# Side-chain swaps in a nanobody against a HypC-family chaperone

The surface this nanobody covers takes in the target's N-terminal loop, a helix bearing both glutamates and hydrophobic residues, a few strand residues and a tail ending in phenylalanine. The target is a bacterial hydrogenase formation chaperone of the HypC/HybG/HupF family.

Target sequence: MCLTIPKKVIEIRGGGIVVAEDIRGDRQEFKTIVQLEIGDYVATQQNMVIQKMEKEEAEEIFDMINSKGDF

Starting nanobody: EVQLVESGGGLVQPGGSLRLSCAASGSIFLIINQAWYRQAPGKGRELVAGITILGDTKYADSVKGRFTISRDNAKNTLYLQMNSLRPEDTAVYYCAFLVYYYGERRLEKYWGQGTLVTVSS

Folding the sequences together gives this model.
Amino acid sequence: MCLTIPKKVIEIRGGGIVVAEDIRGDRQEFKTIVQLEIGDYVATQQNMVIQKMEKEEAEEIFDMINSKGDF
Amino acid sequence: EVQLVESGGGLVQPGGSLRLSCAASGSIFLIINQAWYRQAPGKGRELVAGITILGDTKYADSVKGRFTISRDNAKNTLYLQMNSLRPEDTAVYYCAFLVYYYGERRLEKYWGQGTLVTVSS
């Protein structure tokens, strides 16, 4: 099971739906049963929030993605 | 744990084409980058092509213009399209995924078992 790049919650729409934005600025609606706030980082699969992530870990992943061009 | 399985290798004449596939299965993971390597008999393993999670690609000089790396994220499958094959391309080809396990904060590099490509008349 492959997770996606961490996304940042930018809007809470209610009814278990949030909008999250990826590192490229692309926005998507996600269904969630996890309690979320604007500014939270999430791991997703398809159209579902799988898990809330700690900010420090999401930032670590972003740093790694931006700096990992060595195979 | 992640398991990688390559397929698509075989015997082909010079000038021919093959498409390699590498399918991933296993636990929950984030793929940071993916690559194809090859190892000819008596030689070290060398990078053939790589692709980052953001879609940036890199190719060995010897394969530029002939090989194309691509992927299907929905199928967790990595591809290598090999065109204009030469005898020098004969090698065992391996896929490799660099995988991050969030929560554990752990990076792991996984290798397939390899698929043999033989380019010969």

All structures and binding effects here are computed predictions, not experimental findings. Numbering runs sequentially along each chain, without an antibody scheme. Every swap is in the binder, and each trial is compared with the reference, the leading design at that point, initially the starting nanobody.

## Trial 1: Lys58 to Glu

Lys58, in CDR2, rests against the target's Phe71. Is Lys58 to Glu a swap one would regret ordering?

Result: Not really; predicted binding is about unchanged, and the reference stays. Glu also reaches Phe71, so this contact seems indifferent to charge. The binder's Ser27 loses its backbone hydrogen bond to target Met1.

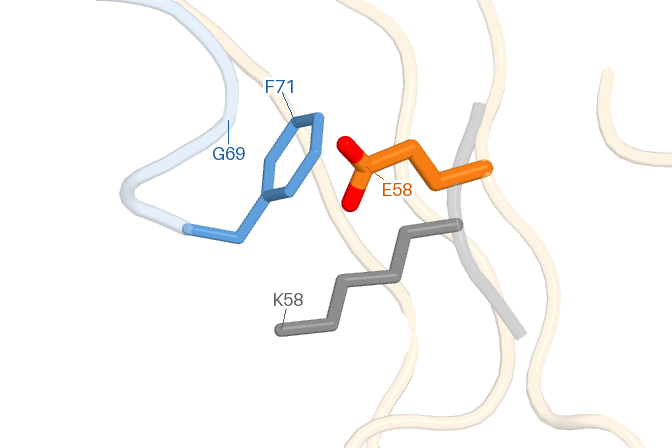
Lys58 to Glu near Gly69 and Phe71, with the old side chain gray, the new one orange and target residues blue. Only one of the repeated predictions is pictured each time, with dashes for its possible hydrogen bonds; some don't hold up in repeat predictions, and the text doesn't count them.

## Trial 2: Phe29 to Trp, Ile51 to Asp

Phe29, in CDR1, touches target Met1 and Cys2 and makes backbone hydrogen bonds with Met1 and Leu3. Ile51, in CDR2, only grazes Phe71. Is predicted binding stronger or weaker with Trp29 and Asp51?

Result: Neither; about equal, so neither swap is kept. Trp bonds to and touches Leu3, while Asp stays marginal. CDR1's backbone bonds to Met1 disappear, suggesting that they matter little.

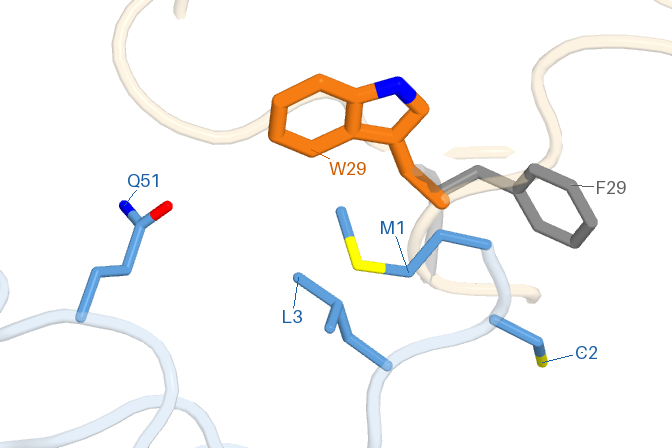
Phe29 to Trp, with target Met1, Cys2, Leu3 and Gln51.

## Trial 3: Ile28 to Phe

Ile28, in CDR1, lies against target Met1 and Leu3. Does Phe here raise, lower or preserve predicted binding?

Result: It preserves it, and the reference stands. Phe touches only Leu3, and neighbouring binder residues lose contacts with Met1 and Ile61. The larger ring apparently adds nothing useful.

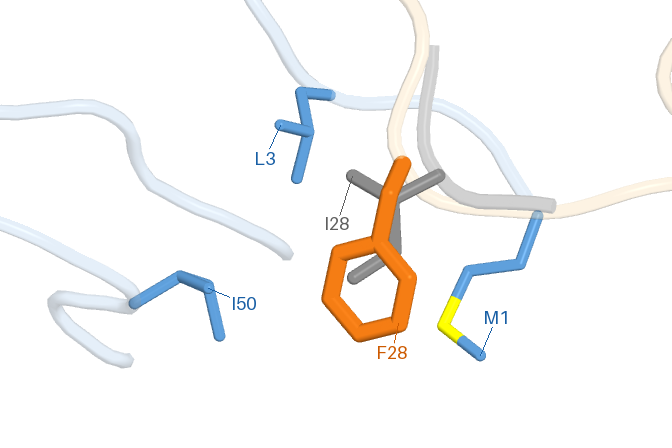
Ile28 to Phe, with target Met1, Leu3 and Ile50.

## Trial 4: Ile28 to Leu, Phe29 to Ser

Between them, these CDR1 residues cover target Met1, Cys2 and Leu3. Is the binder predicted to bind better with Leu28 and Ser29?

Result: Yes, better, and this becomes the reference. Leu merely brushes Met1 and Cys2, and Ser keeps only the backbone bond to Leu3. The binder's Leu30 trades Ile61 for Ile5, and its Tyr102 reaches Pro6. Less bulk may let the loops settle differently, though neither swap can be credited alone.

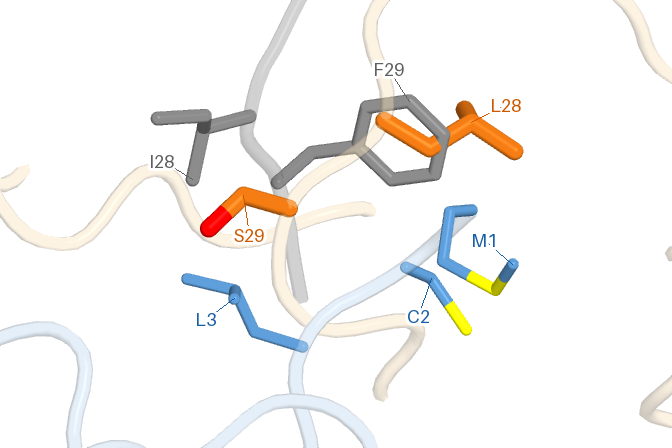
Ile28 to Leu and Phe29 to Ser, with target Met1, Cys2 and Leu3.

## Trial 5: Arg105 to Asp

Arg105, in CDR3, lies along Glu57 of the target helix. Is Arg105 to Asp positive, negative or null for predicted affinity?

Result: Negative, most likely, and it is dropped. Asp puts a negative charge near target Glu60. The repulsion probably outweighs a backbone hydrogen bond gained between the binder's Gly103 and Glu57.

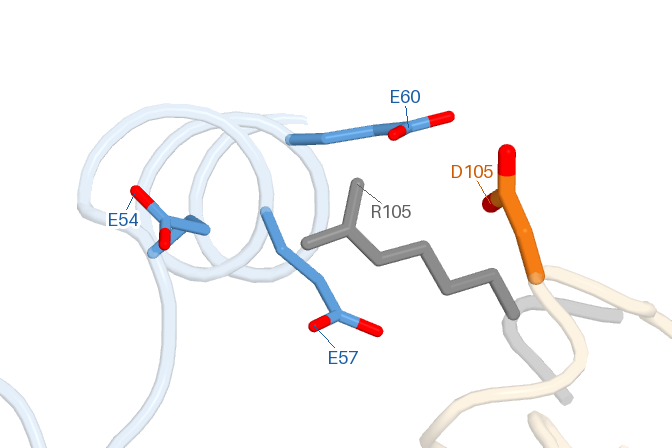
Arg105 to Asp, with target Glu54, Glu57 and Glu60.

## Trial 6: Tyr100 to Trp

Tyr100, in CDR3, hydrogen-bonds to target Glu57 and leans on Glu57, Ile61 and Met64. Does Trp make this a weaker binder in the model?

Result: No, a stronger one, and it becomes the reference. Trp keeps those contacts and adds Glu60, while the binder's Leu28, Leu30 and Gly103 gain contacts with Cys2, Ile61 and Glu57, respectively. The broader indole probably covers more helix while still donating a hydrogen bond.

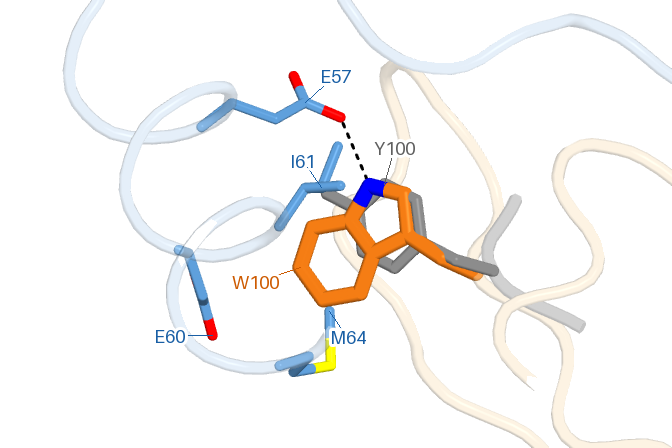
Tyr100 to Trp, with target Glu57, Glu60, Ile61 and Met64.

## Trial 7: Tyr102 to Phe

Tyr102, in CDR3, nestles among target Leu3, Pro6, Ala43, Gln51, Met53 and Ile61, and hydrogen-bonds to the Thr4 backbone. Would ordering Tyr102 to Phe be cause for regret?

Result: Probably; predicted binding gets worse, so Tyr stays. Phe retains only Met53, and CDR1 loses contacts with Cys2, Leu3 and Ile5. The hydroxyl likely anchors the ring in this pocket.

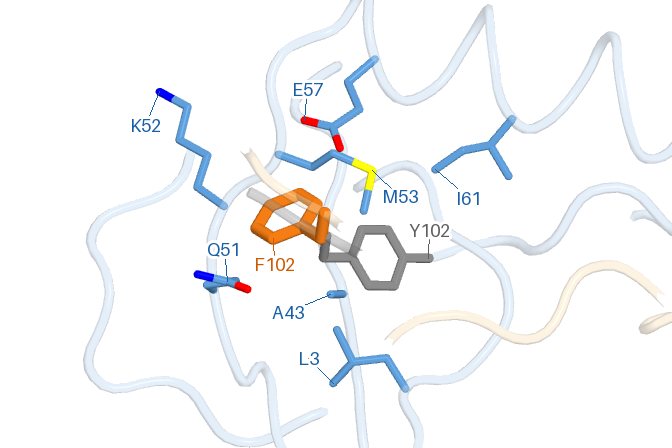
Tyr102 to Phe, with target residues including Leu3, Ala43, Gln51, Met53 and Ile61.

## Trial 8: Ala35 to Thr

Ala35, in CDR1, touches target Phe71. Which word fits the Thr variant's predicted binding, stronger or weaker?

Result: Weaker, so Ala stays. Thr still meets Phe71, but other CDR1 residues lose Cys2 contacts and the backbone bond to Leu3. The branched side chain may crowd Phe71 and shift the binder.

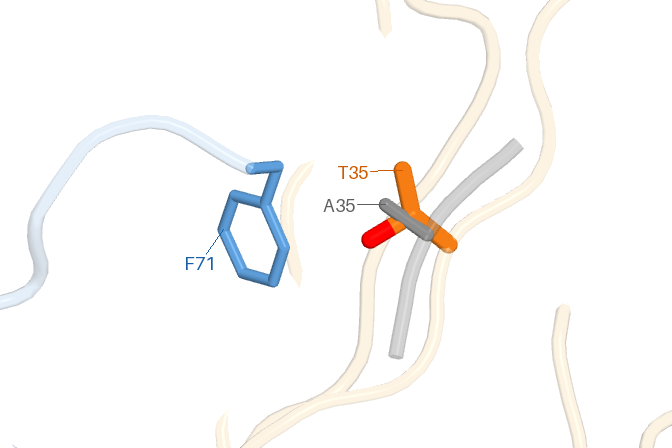
Ala35 to Thr, with target Phe71.

## Trial 9: Lys58 to Glu

In the current reference, Lys58 touches target Phe71 and also hydrogen-bonds to the Gly69 backbone. Does Glu raise, lower or preserve predicted binding in this setting?

Result: It preserves it, and is not adopted. Glu keeps the Phe71 contact and loses the Gly69 bond. A new bond from the binder's Lys109 to the Phe71 backbone may compensate.

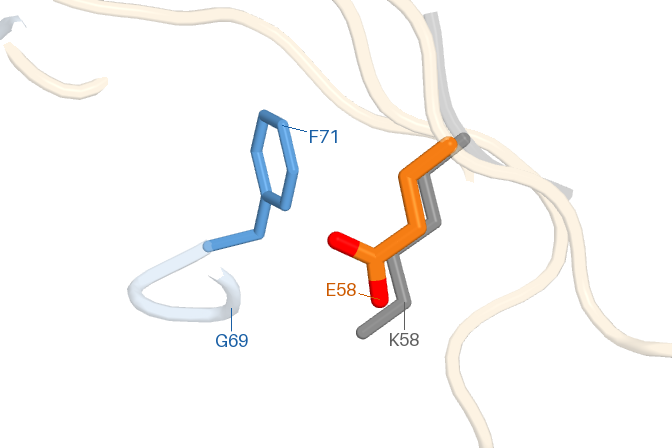
Lys58 to Glu, with target Gly69 and Phe71.

## Trial 10: Ile32 to Phe

Ile32, in CDR1, sits against Met64 of the target helix. Does the model have the binder binding better with Phe32?

Result: Yes, better, making this the reference. Phe spans Met64 and Ile65, plausibly filling out a hydrophobic patch. The binder's Leu98 and Lys109 also engage Phe71, while its Leu28, Leu54 and Leu107 ease away from Cys2, Arg24 and Met64, respectively.

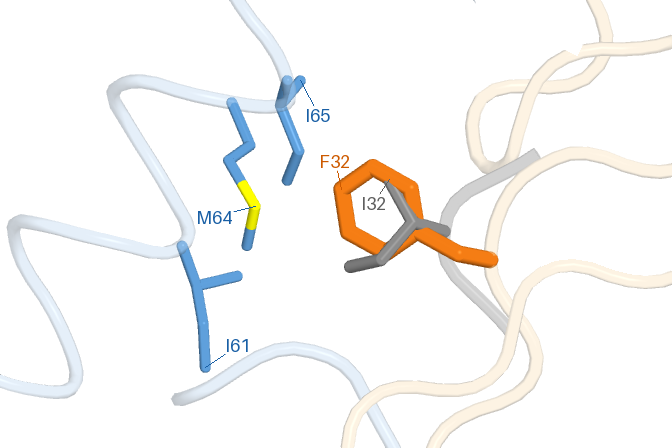
Ile32 to Phe, with target Ile61, Met64 and Ile65.

## Trial 11: Leu28 to Asn, Ser29 to Tyr

In CDR1, Leu28 skims target Met1 and Cys2, and Ser29 bonds to Leu3 through its backbone. Are Asn28 and Tyr29 together positive, negative or null for predicted affinity?

Result: Negative, most likely; both are dropped. Asn makes only glancing contacts, while Tyr keeps the Leu3 bond and adds Cys2. Farther away, the binder's Leu54 loses its bond to Arg24 and Leu98 leaves Phe71. Gains near the N-terminus may thus come at a cost elsewhere.

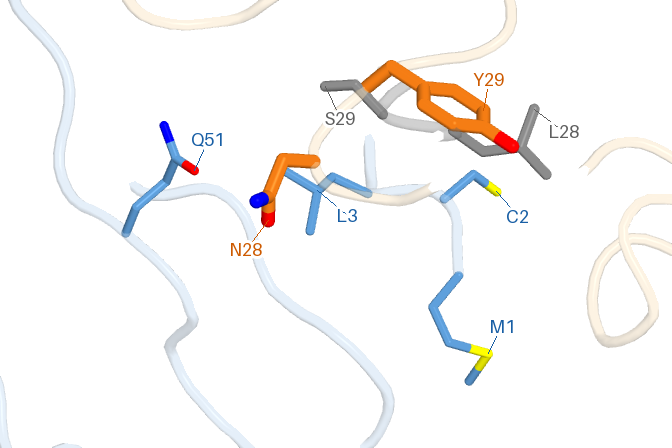
Leu28 to Asn and Ser29 to Tyr, with target Met1, Cys2, Leu3 and Gln51.

## Trial 12: Phe32 to Leu, Arg105 to Lys

Phe32 covers target Met64 and Ile65. Arg105 now runs along Glu56 and Glu57 and forms a salt bridge with Glu60. Do Leu32 and Lys105 make a weaker binder in the model?

Result: Yes, much weaker, and the reference holds. Leu reaches only Met64. Lys keeps Glu57 but pairs with Glu54 instead of Glu60. Either the smaller hydrophobic surface or the moved salt bridge could be responsible.

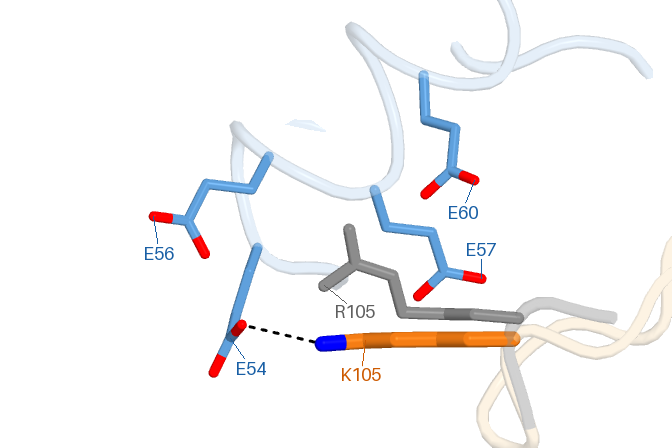
Arg105 to Lys, with target Glu54, Glu56, Glu57 and Glu60.

## Trial 13: Ile51 to Met, Leu107 to Phe

Ile51 in CDR2 and Leu107 in CDR3 lie at the fringes of target Phe71 and Met64, respectively. Would one regret ordering Met51 with Phe107?

Result: Not really; predicted binding is much the same, and neither is kept. Met stays peripheral, while Phe settles onto Met64. That gain may be offset as the binder's Trp100 loosens against Glu57 and its Leu98 and Lys109 release Phe71.

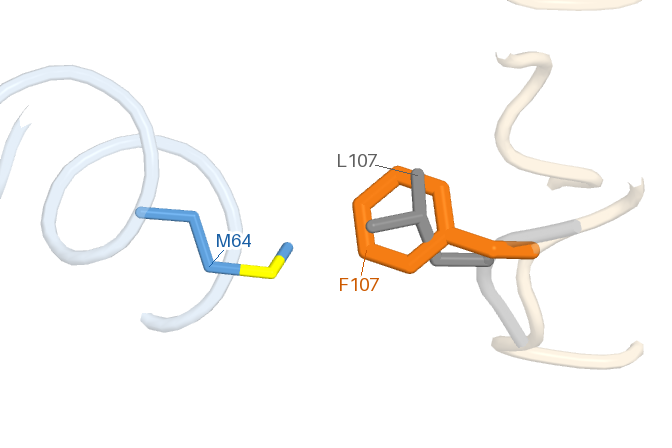
Leu107 to Phe, with target Met64.

## Trial 14: Ser29 to Ile, Arg105 to Asn

Ser29 holds the target's Leu3 backbone, and Arg105 spans Glu56, Glu57 and Glu60. With Ile29 and Asn105, is predicted binding stronger or weaker?

Result: Weaker, so both are discarded. Ile adds a Cys2 contact and a backbone bond to Met1, but neutral Asn touches only Glu57. The missing salt bridge is a plausible cause, although Ile may contribute.

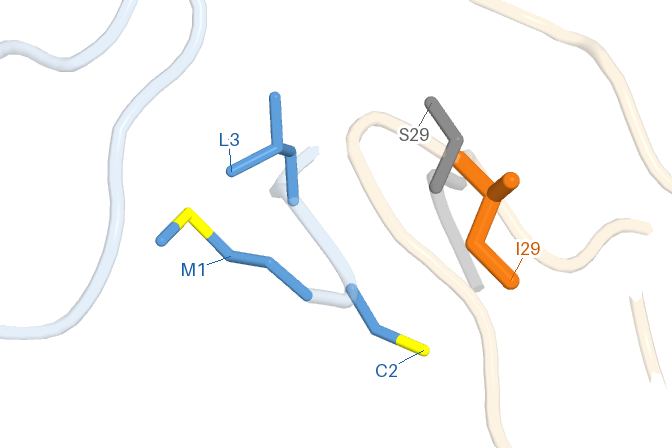
Ser29 to Ile, with target Met1, Cys2 and Leu3.

## Trial 15: Trp100 to Tyr

Trp100 hydrogen-bonds to target Glu57 and covers Glu57, Glu60, Ile61 and Met64. Does restoring Tyr raise, lower or preserve predicted binding?

Result: It lowers it sharply, and Trp stays. Tyr hydrogen-bonds to both Glu57 and Glu60 but no longer lies against Glu60. Ring area seems to count for more than the extra bond, though so small a contact change hardly explains the size of the drop.

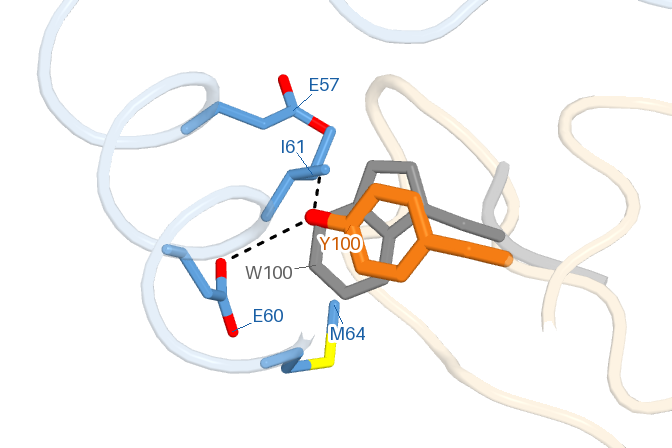
Trp100 to Tyr, with target Glu57, Glu60, Ile61 and Met64.

## Trial 16: Ser29 to Tyr, Arg105 to Gly

Ser29 meets only the target's Leu3 backbone, while Arg105 faces the helix glutamates. Is binding expected to be better with Tyr29 and Gly105?

Result: No, far worse, and the reference stays. Tyr adds contacts with Met1 and Cys2, but Gly scarcely reaches Glu57 and cannot form a salt bridge. Losing the long cationic side chain probably hurts, though Tyr may share the blame.

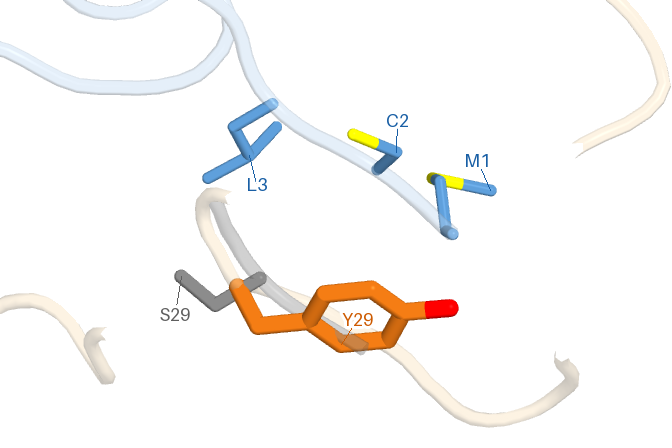
Ser29 to Tyr, with target Met1, Cys2 and Leu3.

## Trial 17: Ser29 to Leu

Ser29's bond to target Leu3 uses only backbone atoms. Is Ser29 to Leu, on its own, positive, negative or null for predicted affinity?

Result: Negative, most likely, so Ser stays. Leu keeps the bond and gains nothing, while the binder's Leu98 leaves Phe71, as in the other variants replacing Ser29. A small residue seems to suit this loop, though the local contacts do not show why.

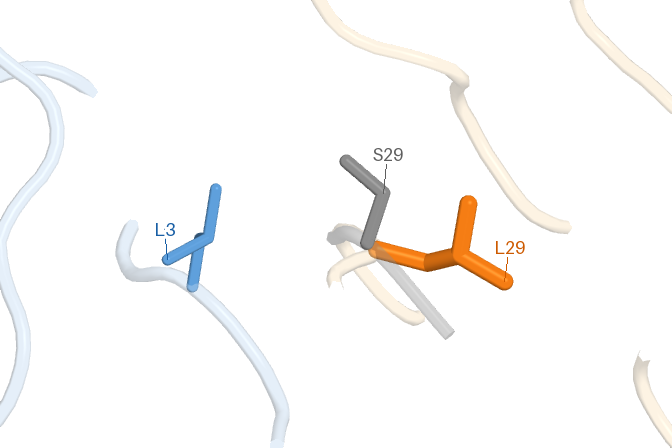
Ser29 to Leu, with target Leu3.

## Trial 18: Arg105 to His, Lys109 to Tyr

In CDR3, Arg105 pairs with target Glu60 and Lys109 hydrogen-bonds to the Phe71 backbone. Do His105 and Tyr109 make this a weaker binder in the model?

Result: Yes, far weaker, and both are dropped. His touches Glu57 and hydrogen-bonds to Glu60 without a salt bridge, and Tyr hardly meets Phe71. The binder also loses contacts from Asn33 to Asp70, Leu98 to Phe71 and Tyr102 to Ala43. Removing positive charge opposite an acidic surface probably costs binding, but the swaps cannot be separated.

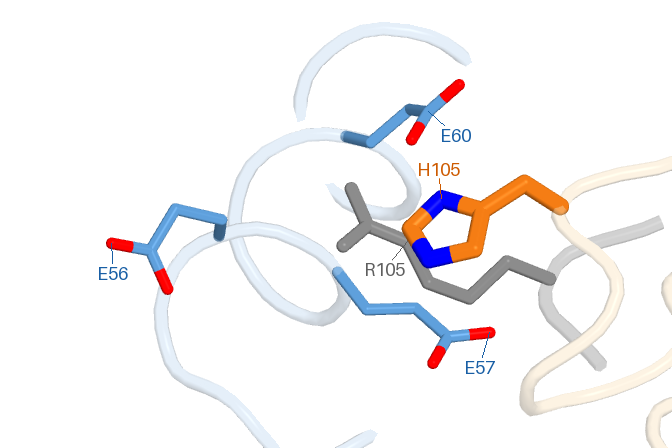
Arg105 to His, with target Glu56, Glu57 and Glu60.

## The final design

The best design is the reference from trial 10, carrying Ile28 to Leu, Phe29 to Ser, Ile32 to Phe and Tyr100 to Trp. It is predicted to bind far better than the starting nanobody, and its interface is modelled with confidence.

Final nanobody: EVQLVESGGGLVQPGGSLRLSCAASGSLSLIFNQAWYRQAPGKGRELVAGITILGDTKYADSVKGRFTISRDNAKNTLYLQMNSLRPEDTAVYYCAFLVWYYGERRLEKYWGQGTLVTVSS

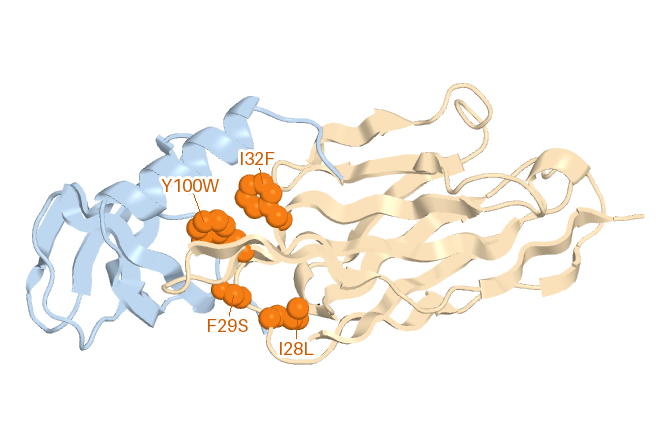
The final complex, with the target pale blue, the binder pale orange and the side chains that differ from the start as orange spheres.

## What this target wants from a binder

On the target helix, the predictions favor large aromatics: Trp at binder position 100 across Glu57, Glu60, Ile61 and Met64, and Phe at 32 over Met64 and Ile65. They also favor Arg at 105, paired with Glu60. Every variant replacing it fares worse, although only Asp is tested alone.

Near the target's N-terminus, they favor Tyr at 102, hydroxyl included, and a small Ser at 29, whose backbone bonds to Leu3. Extra contacts with Met1 and Cys2 bring no dependable reward.

Target Phe71 is surrounded by the binder's Asn33, Ala35, Tyr37, Leu47, Thr52, Lys58, Leu98 and Lys109. Here the predictions favor keeping position 35 small, while 58 accepts either charge and nearby 51 appears tolerant.

The changes to avoid, on these predictions, are a negative charge at 105, a smaller ring at 100, loss of the hydroxyl at 102, and added bulk at 29 or 35.